Student: Which surface does this antibody Fv cover on its target, a glycosyltransferase family 2 protein from Holdemania?

Target: MKTLVIIPAYNESSNIVNVINNLDNYYNNYDYIVINDCSTDNTESILNVNNIRHITLPVNLGLAGAVQTGYKYAWENGYECAIQFDGDGQHEAIFISTMIKEIEKGADIVQWH

Starting design: VH: QVQLVQSGAEVKKPGSSVKVSCKASGGTFSTSAYSWVRQAPGQGLEWMGWILLYFDDTNYAQKFQGRVIITADESSNTAYMELNSLKSEDTAVYYCAKSPSLRRGAVLLFNPRIMHIWGQGTMVTVSS VL: DIVLTQTPLSLPVSLGDQASISCRSSQSLVNSNGNTYLHWYLQKPGQSPKLLIYKVSNRFSGVPDRFSGSGSGTDFTLKISRVEAEDLGVYFCSQALGGTPITFGAGTKLELK

Folding the sequences together gives this model.
């Protein structure tokens, strides 16, 4: 199951690198993308300097709009599963791996009723 | 369990239009994809197009571009297919079909490339 | 549009026979995401089509294990190890490589001798 983790970001300059580093510490069958929701702090600069995969929105759409942008990206790029991850810190990154494992135990979505 | 119930059979004259409905019960409507597929008598299956509800995005097979309009009404959980400028060659059974989708908290599962649930079909006869 | 060529168009059998249906694509059905979007549907007399096999070899829920799918690239096969009366009908292969347009083979009618 090809999975994309969607990370909405608005003014997350102090936190976003730690979030990405925590995700990179796990062997998971998923990709990620940051949706930078027109941040007004150094978030964009930090994403660029660290070569973090992202899309920057030209206007602030809010959490729902940023997440919808991420889901559309997942659709357009052949992902079958998209996970909204808008938490911070190491413990939330661990929970992504757990969520993917629970979904994989539930079999392929085509077999779900 | 998801069920798709389509509107009843129609008899139409050449040059007219038909609008077929497909009501979904059960499951998640707003994150689903719905395709329309037709089958002329004694013939195979022909995909006409789809609507991706979450994105309000439609796509049509080139053969039907300009004649087909696929829409949906979330308030009634109903997808629609309208075919204009009908010809006798449009006589067929018209099926709606749903692709797998599931919203579970922060997780969206979807696979619009698979049609796993089909309506009962709607016979449209075009004759003068 | 991607053309799918099914052979044979008619397959007469006795109950208990093994049956084999071929589907050949005008181009590779392997997506850049690594999935192969080749599916099999069965339409029993007087019924709507029903999904049997998705992504080459995965049986849909409730499909007996006497059905198996195989193949790669452009050449695909559906096998029925022991034909039962409920298996009679028309089998269609379908491709959804780019998501649109979806196309079908002309169908193979599995019928009694």
């Amino acid at each position: 199951m090809k999975t994309l983790v969607i990370i909405p970001a608005y003014n997350e300059s102090s936190n976003i690198v730690n979030v990405i580093n925590n995700l990179d510490n796990y062997y998971n069958n998923y990709d990620y993308i940051v949706i930078n929701d027109c941040s007004t702090d150094n978030t964009e600069s930090i994403l660029n300097v660290n070569n973090i995969r992202h899309i920057t929105l030209p206007v602030n759409l809010g959490l729902a709009g940023a997440v919808q942008t991420g889901y559309k990206y997942a659709w357009e790029n052949g992902y079958e599963c998209a996970i909204q991850f808008d938490g911070d810190g190491q413990h939330e990154a661990i929970f992504i791996s757990t969520m993917i494992k629970e979904i994989e135990k539930g079999a392929d979505i085509v077999q779900w009723h | 369990q998801v069920q798709l119930v389509q509107s009843g059979a129609e008899v139409k004259k050449p040059g007219s239009s038909v609008k077929v409905s497909c009501k979904a019960s059960g499951g998640t409507f707003s994150t689903s994809a719905y395709s329309w597929v037709r089958q002329a008598p004694g013939q195979g299956l022909e995909w006409m197009g789809w609507i991706l509800l979450y994105f309000d995005d439609t796509n049509y097979a080139q053969k039907f571009q300009g004649r087909v309009i696929i829409t949906a009404d979330e308030s009634s959980n109903t997808a629609y297919m309208e075919l204009n400028s009908l010809k006798s060659e449009d006589t067929a059974v018209y099926y709606c079909a749903k692709s797998p989708s599931l919203r579970r908290g922060a997780v969206l599962l979807f696979n619009p490339r698979i049609m796993h649930i089909w309506g009962q079909g709607t016979m449209v006869t075009v004759s003068s | 549009d991607i053309v799918l060529t099914q052979t044979p168009l008619s397959l007469p059998v006795s109950l208990g026979d093994q049956a084999s249906i071929s589907c050949r694509s005008s181009q590779s059905l392997v997506n850049s995401n690594g999935n192969t979007y080749l599916h099999w549907y069965l339409q029993k007399p007087g019924q709507s089509p029903k999904l049997l096999i998705y992504k080459v070899s995965n049986r849909f829920s409730g499909v007996p294990d006497r059905f198996s799918g195989s193949g790669s690239g452009t050449d695909f096969t559906l096998k029925i190890s022991r034909v039962e009366a409920e298996d009679l009908g028309v089998y269609f292969c379908s491709q959804a490589l780019g998501g649109t347009p979806i196309t079908f083979g002309a169908g193979t009618k599995l019928e009694l001798k």

Tutor: It covers the target helix bearing Y71 and W75, the following loop and strand from G78 to Q84, and the C-terminal stretch around V110. Numbering is sequential along each chain, and binder residues are marked heavy or light. All structures and outcomes here are computed predictions, not measurements.

Student: Would ordering heavy L102P/light K55Q give me a better binder than I have now?

Tutor: No, a worse one is predicted, so the starting design remains the parent. Heavy L102 in CDR-H3 rests against target W112, and light K55 in CDR-L2 forms a salt bridge with target E80. The variant has no reliable pose. Losing the charge or constraining the loop with proline could each be responsible.

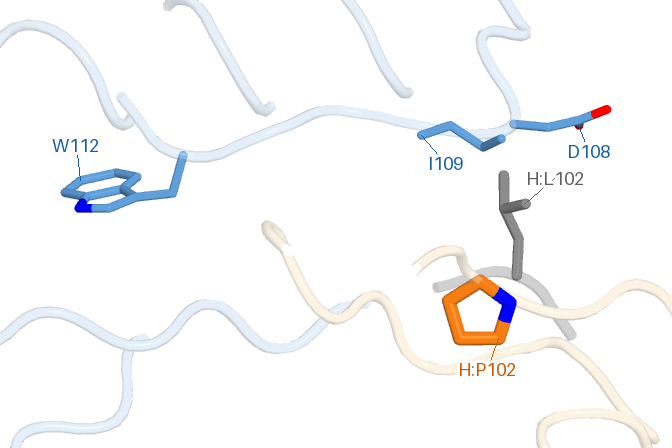
Heavy L102P, with the old side chain gray, the new one orange, and target D108, I109 and W112 blue. Each close-up shows one of several predicted models, with close polar atoms joined by dashes; a bond that most other predictions lack is treated as absent in the text.

Student: Does binding get worse or better with heavy P112R?

Tutor: Better, the prediction says, and this becomes the parent. Both proline and arginine at this CDR-H3 position lie against target W75. New contacts appear elsewhere, including heavy Q1 against target H113 and a hydrogen bond from heavy H116 to the target W112 backbone. Replacing proline may let the loop settle more comfortably.

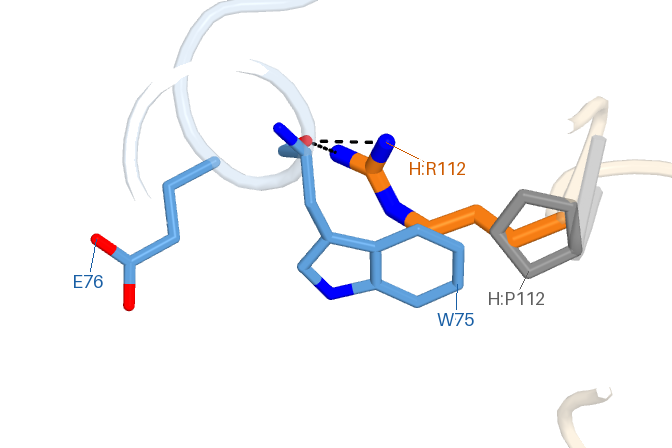
Heavy P112R beside target W75 and E76.

Student: Does heavy F55Y/L102Y retain, exceed or fall short of the parent's binding?

Tutor: It is predicted to fall far short. In the parent, heavy F55 in CDR-H2 nestles among target Y71, K72 and W75, while heavy L102 meets target I109 and W112. The variant cannot be placed confidently. An added hydroxyl at the first site or extra bulk at the second may fit poorly.

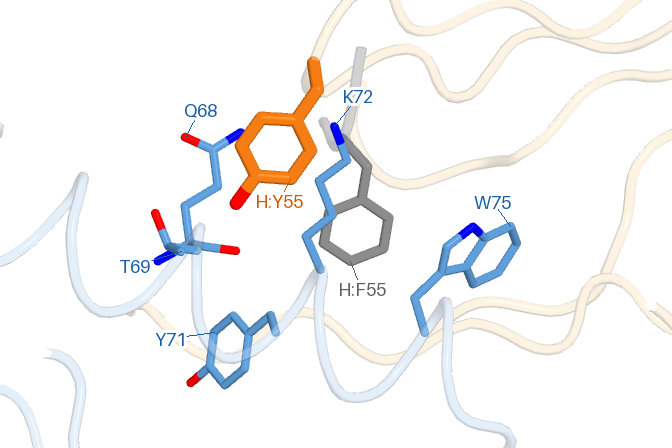
Heavy F55Y laid onto the parent's pose, near target Y71, K72 and W75.

Student: Would heavy Y54N/V107F give me a better binder?

Tutor: No, a far worse one is expected, with no dependable pose. Heavy Y54 in CDR-H2 lies against target Q68 and Y71, and heavy V107 in CDR-H3 against target I83 and I103. Asparagine gives up aromatic surface, and phenylalanine may crowd the valine's site, but their effects cannot be separated.

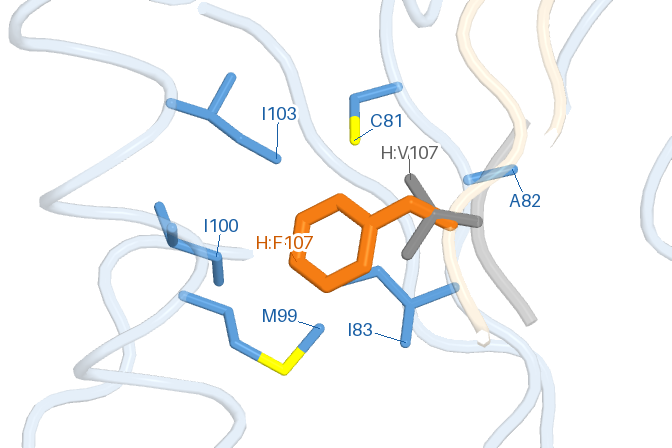
Heavy V107F among target I83, M99 and I103.

Student: Is binding worse or better with heavy F110Y/light S32Y?

Tutor: Much worse, as modelled. Heavy F110 in CDR-H3 presses against target A74 and W75 and pairs its backbone with that of target E80. Light S32 in CDR-L1 makes no consistent contact. Burying a hydroxyl against the helix could be costly, though the variant's pose is uncertain and either change might be to blame.

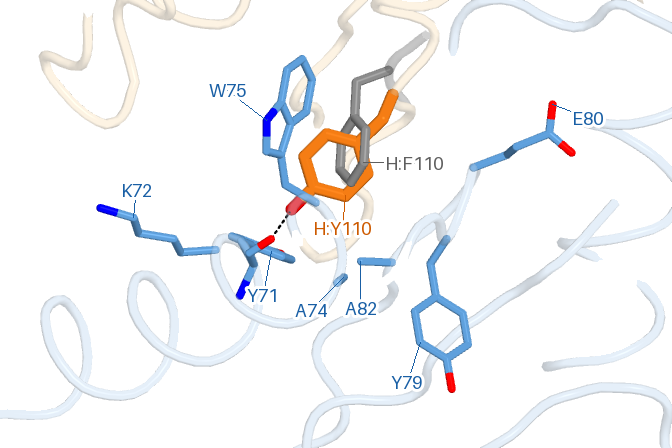
Heavy F110Y near target A74, W75 and E80.

Student: Does heavy L108F/light N35Y match, exceed or fall short of the parent?

Tutor: It exceeds it in predicted binding, and both changes carry forward. Heavy F108 in CDR-H3 keeps leucine's contact with target Y71 and its backbone pairing with target A82, now offering an aromatic ring. In CDR-L1, light N35 hydrogen-bonds to target E80, whereas light Y35 leans on target M1 and E80 and hydrogen-bonds to the backbone of target M1 and K2. Either larger side chain may fill space usefully, despite some lost CDR-H3 packing elsewhere.

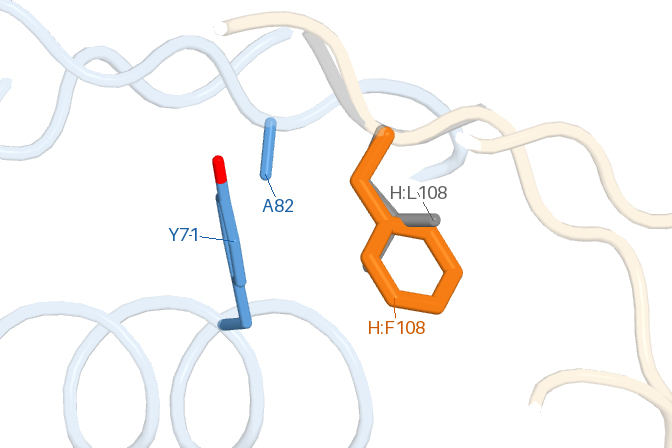
Heavy L108F beside target Y71 and A82.

Student: Would ordering heavy P100K improve on that parent?

Tutor: Yes, it is a better binder by prediction and becomes the parent. Proline at this CDR-H3 position sits against target W112, while lysine only grazes target I109, W112 and H113. The pose shifts: heavy F110 gains packing against target E80 and C81, and heavy N111 loses its hydrogen bond to target E80. The benefit may come from that rearrangement, since lysine's own contacts explain little.

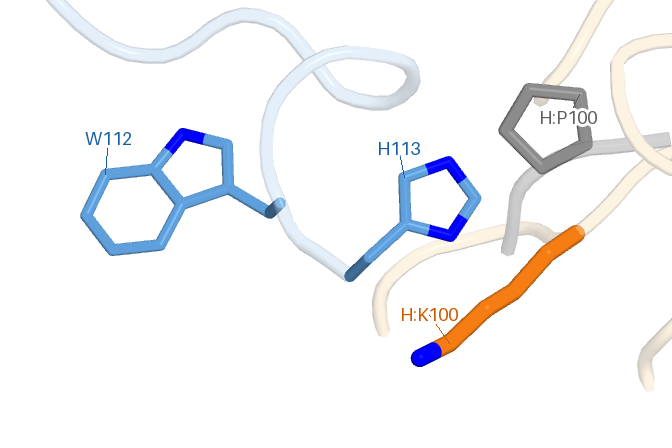
Heavy P100K near target W112 and H113, with the old binder laid onto the new pose.

Student: Does binding get worse or better with heavy R103L?

Tutor: Worse, according to the prediction. Both side chains at this CDR-H3 position touch target Y71. Although some contacts form elsewhere, heavy W50 leaves target W75 and heavy Y54 loses its backbone hydrogen bond to target Q68. Arginine may help seat the binder along the helix.

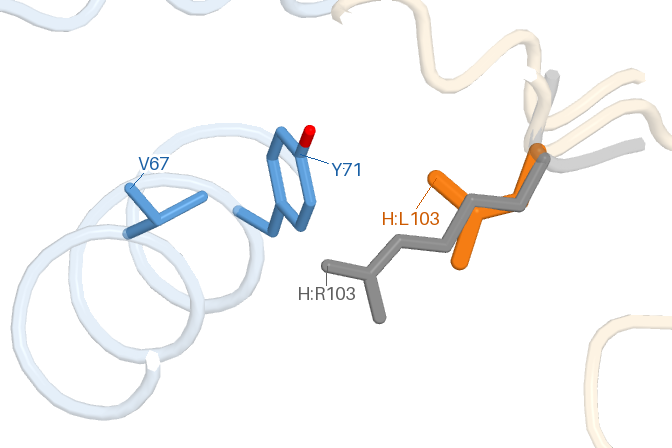
Heavy R103L beside target V67 and Y71.

Student: Does heavy R103L/light G99L retain, exceed or fall short of the parent's binding?

Tutor: Its computed binding falls short, so the parent stays. Heavy L103 again keeps the contact with target Y71. Light G99 in CDR-L3 has no stable contact, and leucine there merely brushes target E76. Heavy V107 also loses touch with target M99. Since heavy R103L is unfavorable alone, this says little about the light change.

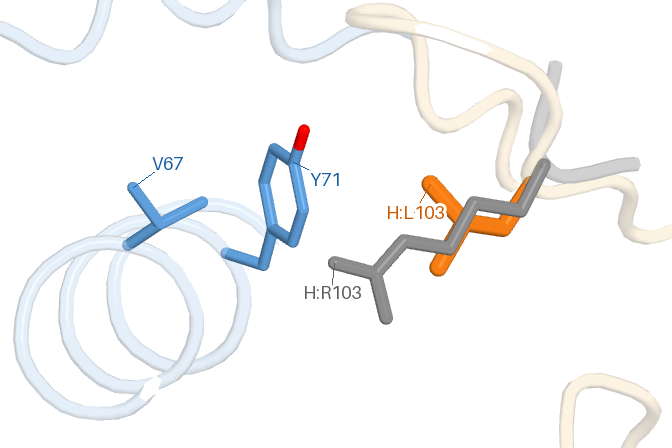
Heavy R103L in the paired variant, with target V67 and Y71.

Student: Would heavy R112H give me a better binder?

Tutor: No, a far worse one is predicted. In the current parent, heavy R112 hydrogen-bonds to the backbone of target W75 and Y79 and lies against target W75 and G78. Histidine keeps only the packing against target W75. It probably lacks the reach and multiple donors that let arginine engage backbone carbonyls.

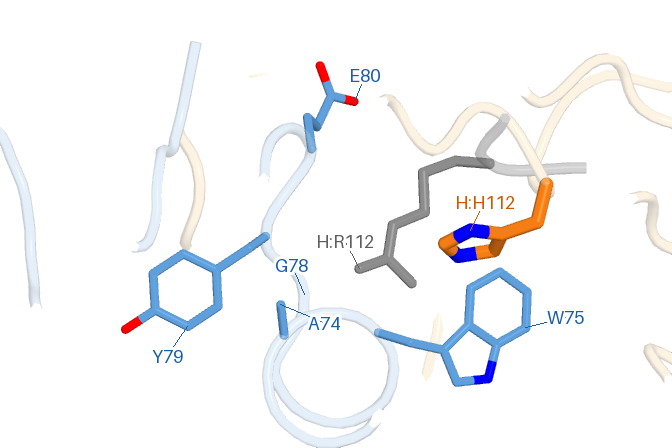
Heavy R112H near target W75, G78 and Y79.

Student: Is binding worse or better with heavy L52M/F108Y?

Tutor: Worse, as computed. Heavy M52 in CDR-H2 meets target W75 as leucine does, and heavy Y108 keeps phenylalanine's contacts with target Y71 and A82, so the local contacts do not explain it. Elsewhere, losses include heavy I114 against target V110 and the hydrogen bond from light Y54 to target Q111.

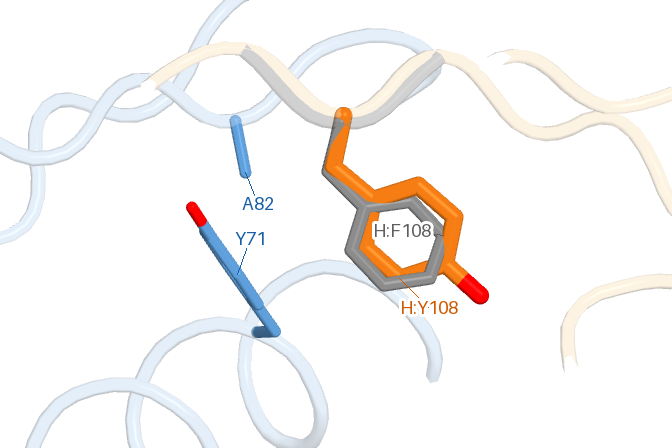
Heavy F108Y beside target Y71 and A82.

Student: Does heavy Y54T/I117V match, exceed or fall short of the parent?

Tutor: It falls far short in predicted binding. Heavy T54 keeps the backbone hydrogen bond to target Q68 but loses the ring's packing against target Q68 and Y71. Heavy position 117 in CDR-H3 has no lasting target contact either way. The missing ring is the likelier cause, though neither change is tried alone.

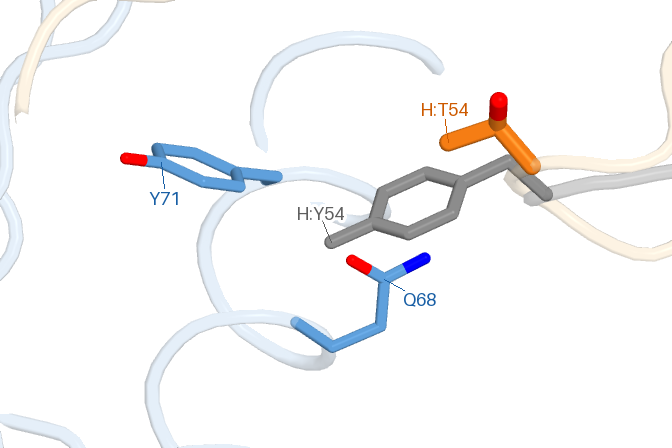
Heavy Y54T beside target Q68 and Y71.

Student: Would ordering heavy F55N/light N33G give me a better binder?

Tutor: No, a much worse one is expected, and no trustworthy pose emerges. The changes remove the heavy F55 ring from target Y71, K72 and W75, and the CDR-L1 side chain of light N33 from target K2. Small, polar asparagine probably covers the helix poorly, though the glycine may contribute too.

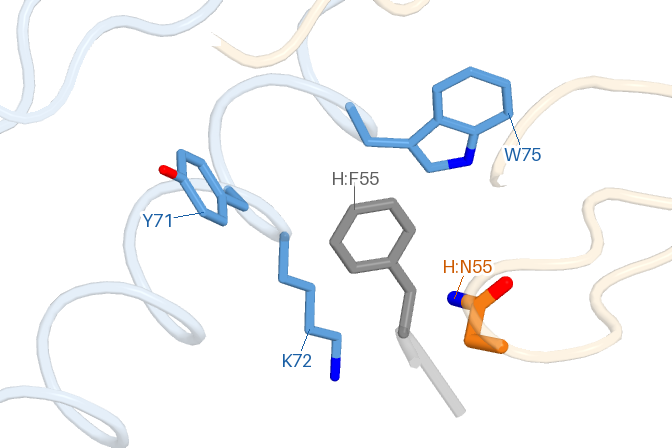
Heavy F55N near target Y71, K72 and W75.

Student: Does binding get worse or better with light G99L/T100G?

Tutor: Better, by prediction, and both changes are kept. Neither original CDR-L3 residue holds a steady contact. Light L99 now settles against target W75 and E76, while light G100 still makes none. Leucine only brushes the target when paired with heavy R103L, so the neighboring glycine or the retained arginine may help position it here.

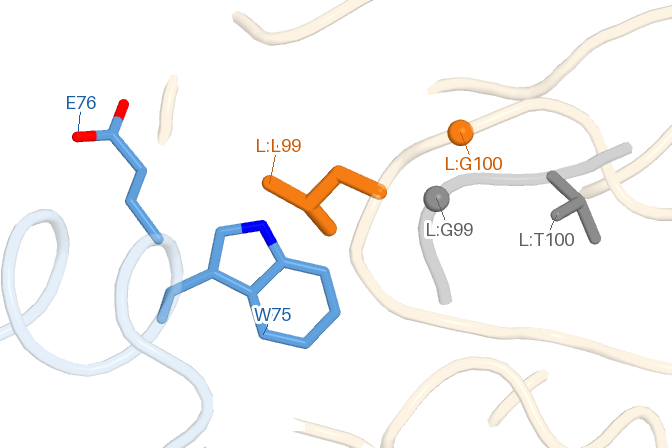
Light G99L/T100G with target W75 and E76.

Student: Which design is best overall?

Tutor: The one carrying heavy P100K/L108F/P112R and light N35Y/G99L/T100G. Its predicted binding is far better than the start's, and its interface is modelled with confidence.

Final design: VH: QVQLVQSGAEVKKPGSSVKVSCKASGGTFSTSAYSWVRQAPGQGLEWMGWILLYFDDTNYAQKFQGRVIITADESSNTAYMELNSLKSEDTAVYYCAKSKSLRRGAVFLFNRRIMHIWGQGTMVTVSS VL: DIVLTQTPLSLPVSLGDQASISCRSSQSLVNSNGYTYLHWYLQKPGQSPKLLIYKVSNRFSGVPDRFSGSGSGTDFTLKISRVEAEDLGVYFCSQALGLGPITFGAGTKLELK

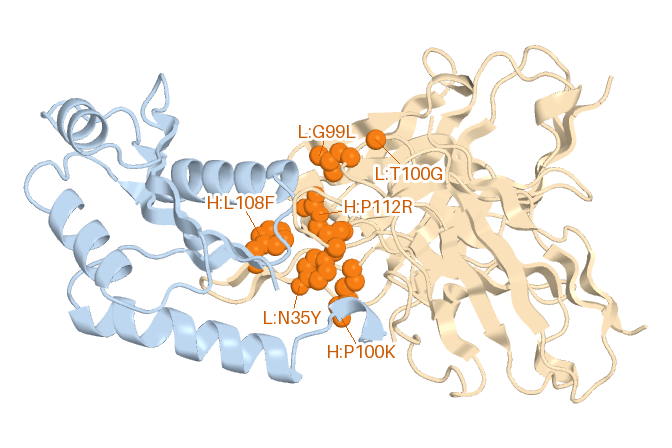
The whole final complex, with the target pale blue, the binder pale orange and side chains that differ from the start as orange spheres.

Student: What does this target want from a binder?

Tutor: The predictions favor a CDR-H3 whose heavy A106, F108 and F110 pair backbone to backbone with target Q84, A82 and E80. They favor aromatic and aliphatic cover over target Y71 and W75, supplied by heavy W50, L52, Y54, F55, F108 and F110 and light L99. Heavy V107 and L109 offer nonpolar surface to target I103, light K55 and Y35 give target E80 a countercharge and a ring, and light Y54 and F60 cover target V110.

Single changes give the clearest preferences: lysine over proline at heavy 100, arginine over leucine at heavy 103, and arginine over proline or histidine at heavy 112.

The predictions argue against small polar residues at heavy 54 and 55, tyrosine for phenylalanine at heavy 55, 108 and 110, extra bulk at heavy 107, proline or tyrosine at heavy 102, and neutralizing light K55. Those cautions come from paired changes, so each is less certain.